# Side-chain chemistry at a minibinder interface with NADH-quinone oxidoreductase

A site that combines strands, helices and loops poses a mixed chemical problem. A binder has to cover nonpolar side chains while replacing the water that the neighbouring charges and backbone groups give up. The site considered here belongs to NADH-quinone oxidoreductase from Chloroflexota, and the sequence may represent a single domain of that protein.

Target sequence: MPVQALTGAELAERLNQGVPASVERWEGGVVWVEPSKVEDVARFLRDDSSLDFQFLNAISAIDFIEYFDVVYHLTSFRLQHTAVIKTRLHGRESLSVPSVYHVWQGADFQEREVWDLMGVEFQGHPNMKRIMLWEGFEGHPLRKDFL

Starting two-helix minibinder: DKKKKERKKLRKKLKKKYLLKIIIIYIFQNFIMFLGGKDKSSFSLILYLYEELTFYIEEEDEIED

All structures and changes in binding are computed, not measured. Each trial modifies the running best, and its substitutions are carried forward only if they improve on it.

## The central strands and adjoining helix

Trial 1 combines Y26F, L35R, Y56F and E58D. Binder Tyr26 rests on target His73, and binder Tyr56 hydrogen-bonds to the target backbone at Ala61. Binder Leu35 grazes target Gln80, while binder Glu58 has no stable partner. The set is expected to leave affinity roughly intact and is not kept. Neither phenylalanine holds a contact, and the other new residues only brush the target. Binder Tyr48, however, now meets target His73 and Val84, which may compensate.

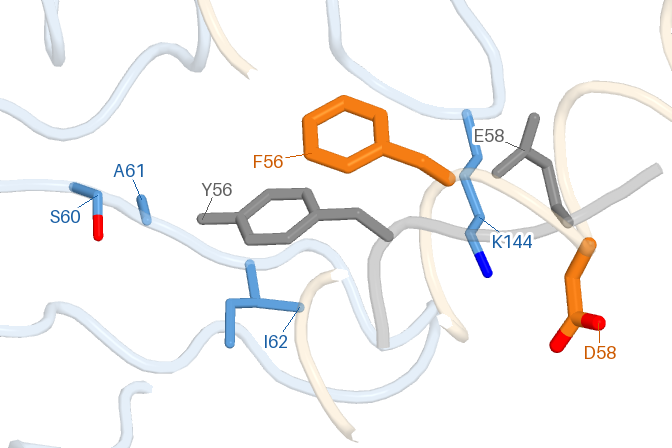
Y56F and E58D with target Ala61 and Lys144, showing old side chains in gray, new ones in orange and target residues in blue. These views use one predicted model apiece and draw its polar contacts as dashes; the text goes by what most predictions agree on, which may be fewer bonds.

Trial 2 makes Y18L. The tyrosine lies against target Ser60, Glu113, Leu117 and Leu142 and hydrogen-bonds to the Ala61 backbone. Predicted binding after Y18L is weaker. Leucine reaches neither Ser60 nor Ala61, and the binder shifts, suggesting that a shorter, nonpolar side chain cannot bridge the target's helix and strand.

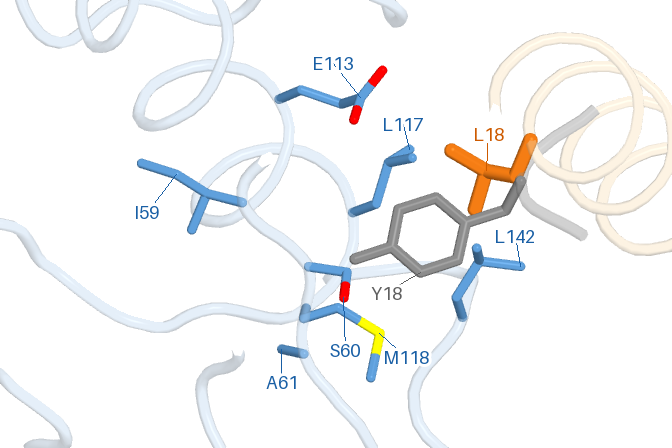
Y18L with target Ser60, Ala61, Glu113, Leu117 and Leu142.

Trial 3 introduces K17Y, M33N and D65E. Binder Lys17 skims target Met132, the binder's Met33 contacts target Ala5 and Thr82, and its Asp65 is free. In comparison to the running best, this binder shows a predicted gain in affinity and takes its place. The tyrosine hydrogen-bonds to target Glu113 and covers Met132, the asparagine hydrogen-bonds to target Thr82, and the glutamate stays free. Either new polar pairing could contribute.

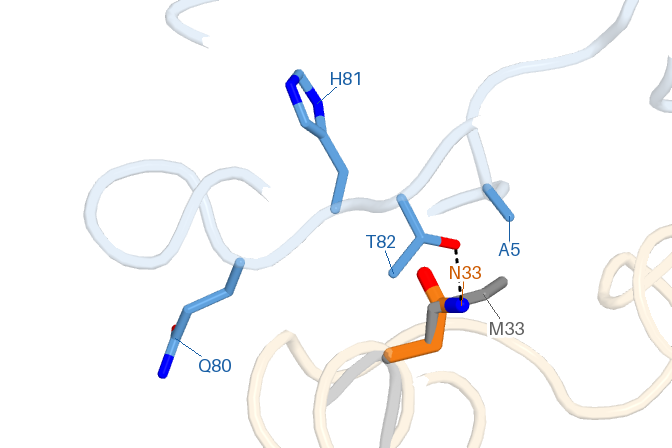
M33N with target Ala5 and Thr82.

## The strand face and the Gln80 turn

Trial 4 tests K8E, I25M, F28Y and E62K. The original lysine touches target Leu147, the isoleucine target Ala58 and His73, and the phenylalanine target Phe55, Asn57, Thr75 and Phe77; the glutamate is unpaired. These substitutions yield what is modelled as a looser binder. The new tyrosine loses target Phe55 and Thr75, while binder positions 8 and 25 retain their partners. The added hydroxyl may fit this face poorly, although the charge reversals could also matter.

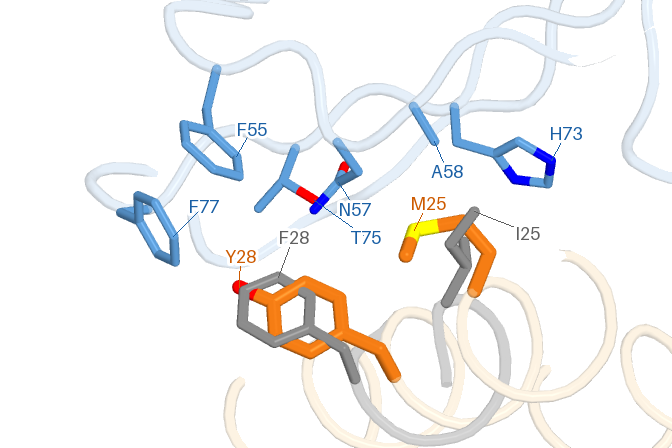
F28Y and I25M with target Phe55, Asn57, His73, Thr75 and Phe77.

Trial 5 combines I32F, G36A, D61Y and I63V. Binder Ile32 sits among target Thr75, Phe77, Gln80 and Thr82, the glycine just reaches Gln80, and the other two residues lack lasting contacts. Predicted binding goes up, and all four substitutions are kept. In a shifted pose, the phenylalanine adds target His81, the alanine settles on Gln80 and the valine on Met132, which the tyrosine grazes. Binder Gly37 and Phe43 also engage target Gln80, so fuller coverage of this turn is a plausible explanation.

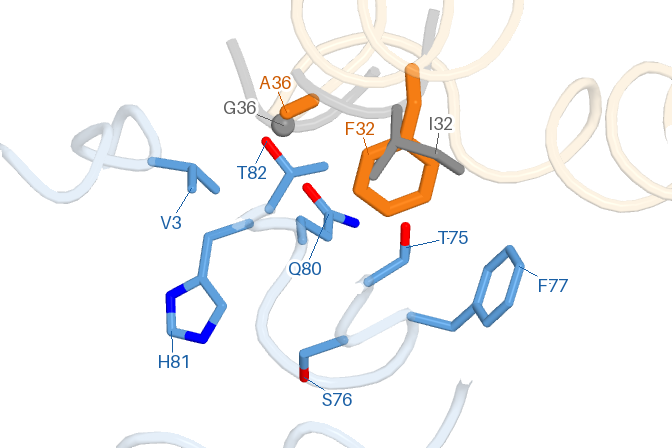
I32F and G36A with target Phe77, Gln80, His81 and Thr82.

Trial 6 makes Y17F, I25L and Q29L. Binder Tyr17 hydrogen-bonds to target Glu113, and binder Ile25 contacts target Ala58 and His73. The glutamine hydrogen-bonds to target Asn57, His73 and the Leu74 backbone. The model's output is greatly impaired binding. All these hydrogen bonds vanish, binder Leu25 exchanges target Ala58 for Asn57, and the pose moves. Removing polar partners at separate places probably contributes, but their shares cannot be separated.

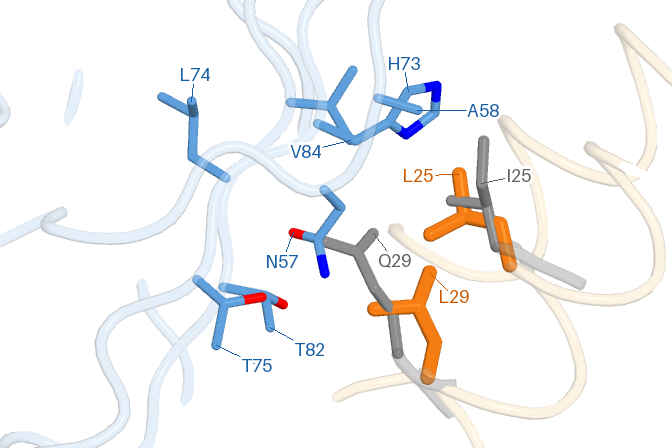
Q29L and I25L with target Asn57, Ala58, His73 and Leu74.

## The surface around Leu117 and Leu142

Trial 7 introduces Y18F, L47Y and E51L. Binder Tyr18 links the target's Ala61 backbone with Ser60, Leu117 and Leu142. The leucine lies on target Phe55 and Phe77, and the glutamate brushes Phe55. The combination is expected to lower affinity. Binder Tyr47 keeps both aromatic partners and Leu51 finds none, while binder Phe18 loses target Ala61 and Leu117, the most evident possible cause.

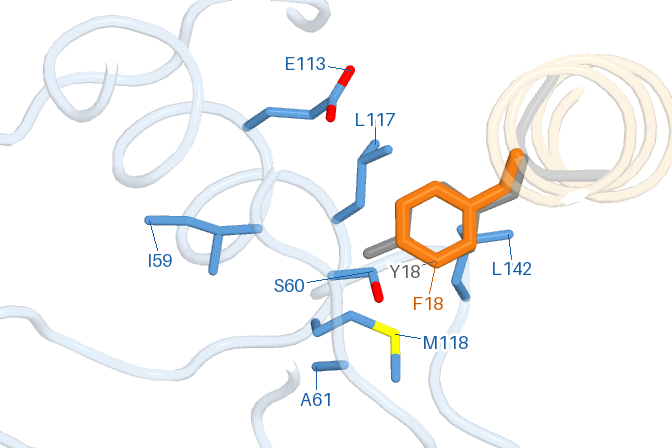
Y18F with target Ser60, Ala61, Leu117 and Leu142.

Trial 8 applies Y17H, Y18N and V63W. The tyrosines hydrogen-bond to target Glu113 and Ala61 respectively, and the valine touches target Met132. Computed binding after these substitutions is weaker. Histidine preserves the bond to target Glu113 and tryptophan moves to target Ile131, but asparagine retains only target Leu142. Polarity without reach seems insufficient at binder position 18.

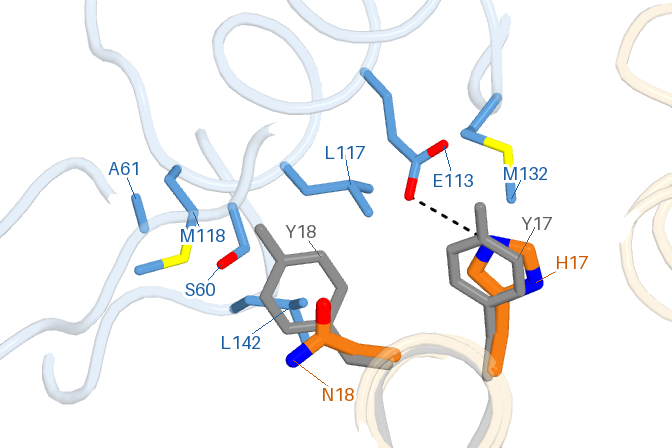
Y18N and Y17H with target Ala61, Glu113, Met132 and Leu142.

Trial 9 tests L14Y, E58R and E64D. Binder Leu14 contacts target Leu117, Pro141 and Leu142, while neither glutamate has a consistent partner. Compared with the running best, the variant shows essentially no change in predicted affinity and is set aside. The tyrosine adds target Leu133 and a hydrogen bond to the Met132 backbone, and the arginine forms a salt bridge with target Glu113. Binder Gln29 meanwhile loses its bonds to target Asn57 and His73, so gains and losses may cancel.

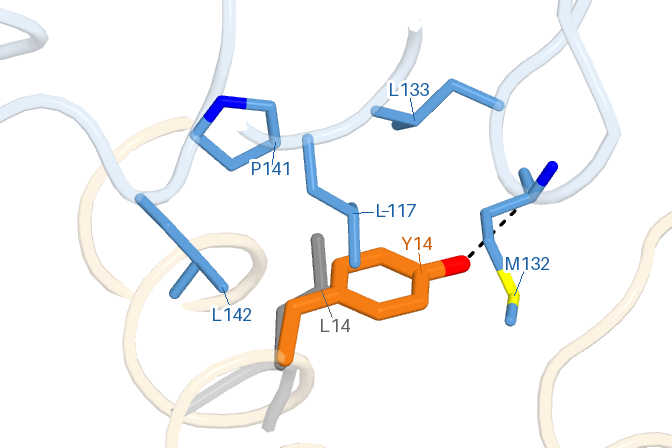
L14Y with target Leu117, Met132, Leu133 and Pro141.

## From the Gln80 turn to the Ala61 backbone

Trial 10 makes A36I, replacing an alanine that rests on target Gln80. Applied to this binder, it yields a far looser predicted complex. Isoleucine still touches Gln80, but the binder repositions: its Gly37 and Phe43 leave that residue, and its Leu47 leaves target Phe55. The bulky, branched side chain probably prevents the loop from approaching closely.

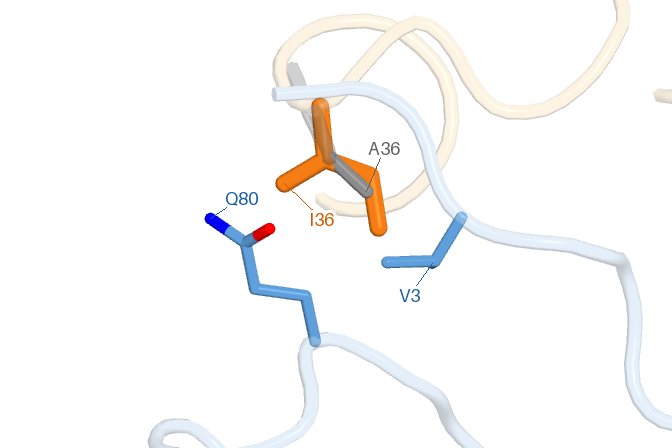
A36I with target Val3 and Gln80.

Trial 11 combines F28W, Q29Y and K40F. The original phenylalanine covers target Asn57, Thr75 and Phe77, the glutamine bonds to target Asn57, His73 and Leu74, and the lysine touches target Gln80. Here, modelled binding goes down. Tryptophan hydrogen-bonds to target Thr75 and tyrosine to the target's Ala83 backbone, but the glutamine's bonds are gone and binder residues 37, 40 and 43 release target Gln80. The larger rings may be what displaces the binder.

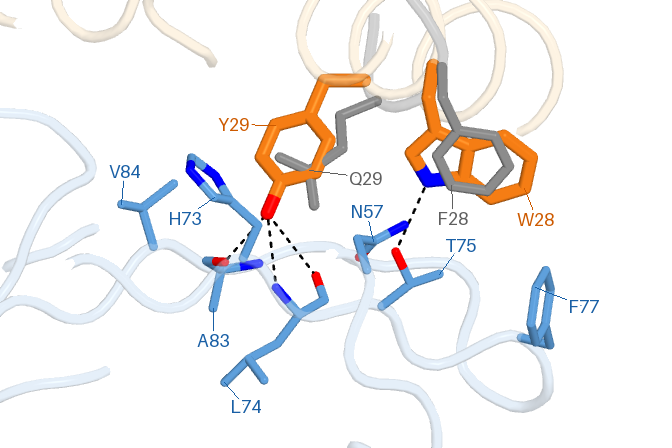
Q29Y and F28W with target Asn57, His73, Thr75 and Ala83.

Trial 12 makes Y18F alone, at the tyrosine that contacts target Ser60, Ala61, Leu117 and Leu142. The model returns impaired binding. The ring keeps Ser60 and Leu142 but loses Leu117 and the backbone hydrogen bond to Ala61. This isolates the value of the hydroxyl, which probably both supplies a bond and positions the ring.

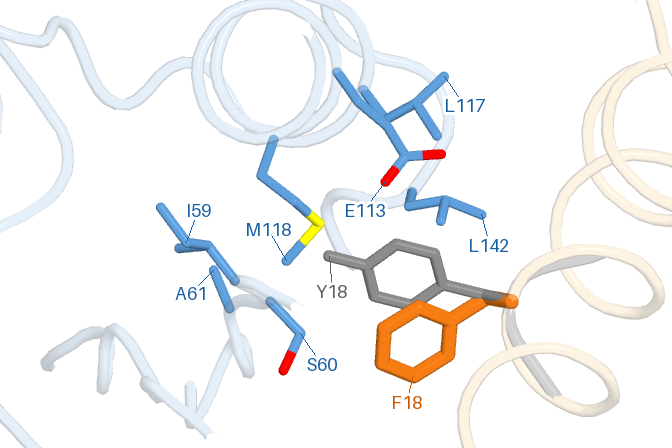
Y18F among target Ser60, Ala61, Leu117 and Leu142.

## The target's C-terminal loop

Trial 13 introduces E62R, where the glutamate only skirts target Ile131 and Met132. E62R in the binder is expected to raise affinity and is carried forward. Arginine hydrogen-bonds to the Ile131 backbone and lies along Met132, although binder Gln29 loses its bond to target His73. A long hydrogen-bond donor presumably suits an available backbone carbonyl better than a carboxylate does.

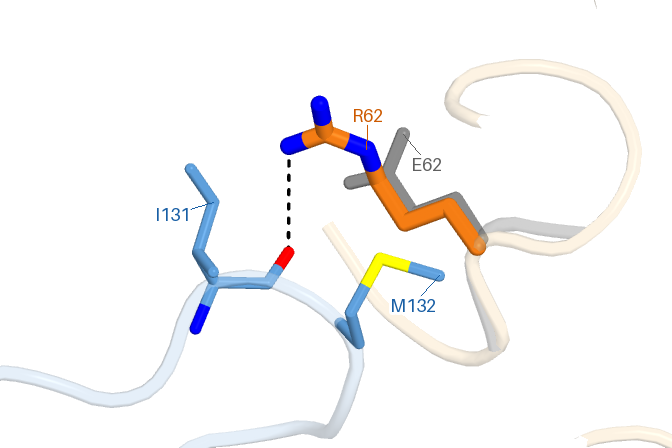
E62R with target Ile131 and Met132.

Trial 14 tests L10M, R11Q, Y18F and L47I. Binder Leu10 touches target Leu133 and Phe137, and binder Arg11 hydrogen-bonds to the target backbone at Pro141, Leu142 and Arg143. The tyrosine bonds to target Ala61, and binder Leu47 covers target Phe55 and Phe77. Binding afterwards is predicted to be weaker. Glutamine keeps only the Pro141 bond, methionine trades Leu133 for target Trp134, isoleucine loses Phe55, and phenylalanine holds only Leu142. Since Y18F is unfavorable alone, the cost of the others is uncertain.

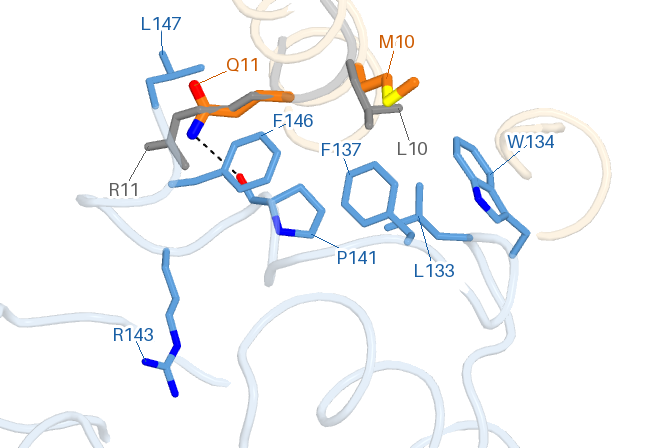
R11Q and L10M with target Trp134, Phe137, Pro141 and Arg143.

Trial 15 applies L10M, R11D, F32T and Y50Q. Binder Leu10 and Arg11 hold the loop as before, binder Phe32 covers the target's Gln80 turn, and binder Tyr50 engages target Phe55 and Asn57. Relative to the running best, the variant shows a large loss of predicted affinity. It cannot be placed reliably on the target, so no contacts explain the result. Plausibly, aspartate cannot donate hydrogen bonds to the loop's carbonyls, and the missing rings leave too little surface buried.

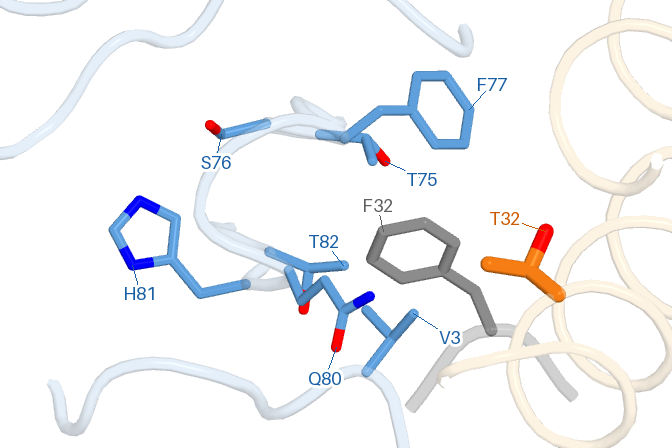
F32T with target Thr75, Phe77, Gln80, His81 and Thr82.

Trial 16 combines L10I, L47K and E58R. Binder Leu10 contacts target Leu133 and Phe137, binder Leu47 contacts target Phe55 and Phe77, and the glutamate sits near the like charge of target Glu113. The substitutions yield a binder predicted to be tighter, and are kept. Isoleucine meets target Trp134 and Phe137, lysine retains both phenylalanines, and arginine forms a salt bridge with target Glu113 while touching Ile131 and Met132. Replacing repulsion with attraction is a likely contributor, though E58R brings no net gain with different companions in trial 9.

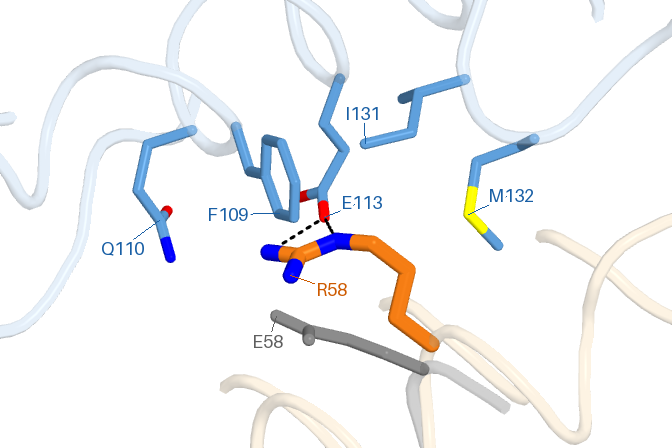
E58R with target Glu113, Ile131 and Met132.

## The assembled interface

The design from trial 16 is the best overall and is predicted to bind far better than the start. It carries L10I, K17Y, I32F, M33N, G36A, L47K, E58R, D61Y, E62R, I63V and D65E.

Final sequence: DKKKKERKKIRKKLKKYYLLKIIIIYIFQNFFNFLAGKDKSSFSLIKYLYEELTFYIREEYRVEE

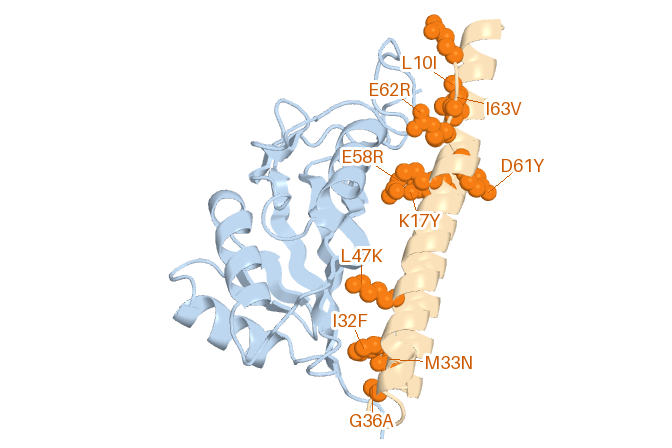
The final complex, with the target in pale blue, the binder in pale orange and side chains that differ from the start as orange spheres.

The single substitutions give the clearest guidance. The predictions favor tyrosine at binder position 18, bonded to the target's Ala61 backbone, a small residue at binder position 36 beside target Gln80, and arginine at binder position 62, reaching the target's Ile131 backbone.

With less certainty, the grouped substitutions favor phenylalanines at binder positions 28 and 32 on the strand face, and binder Tyr17 and Arg58 joining Lys21 around target Glu113. Binder Arg11 donates hydrogen bonds to the target's C-terminal loop, flanked by nonpolar residues at binder positions 10 and 14, while binder Tyr50 covers target Phe55. Binder Gln29 is ambiguous: both sets that replace it fare worse, yet its hydrogen bonds are absent from the final design.

The predictions argue against removing the hydroxyl or ring at binder position 18 and against branched bulk at 36. More tentatively, they disfavor larger rings at 28 and an acidic side chain facing target Glu113.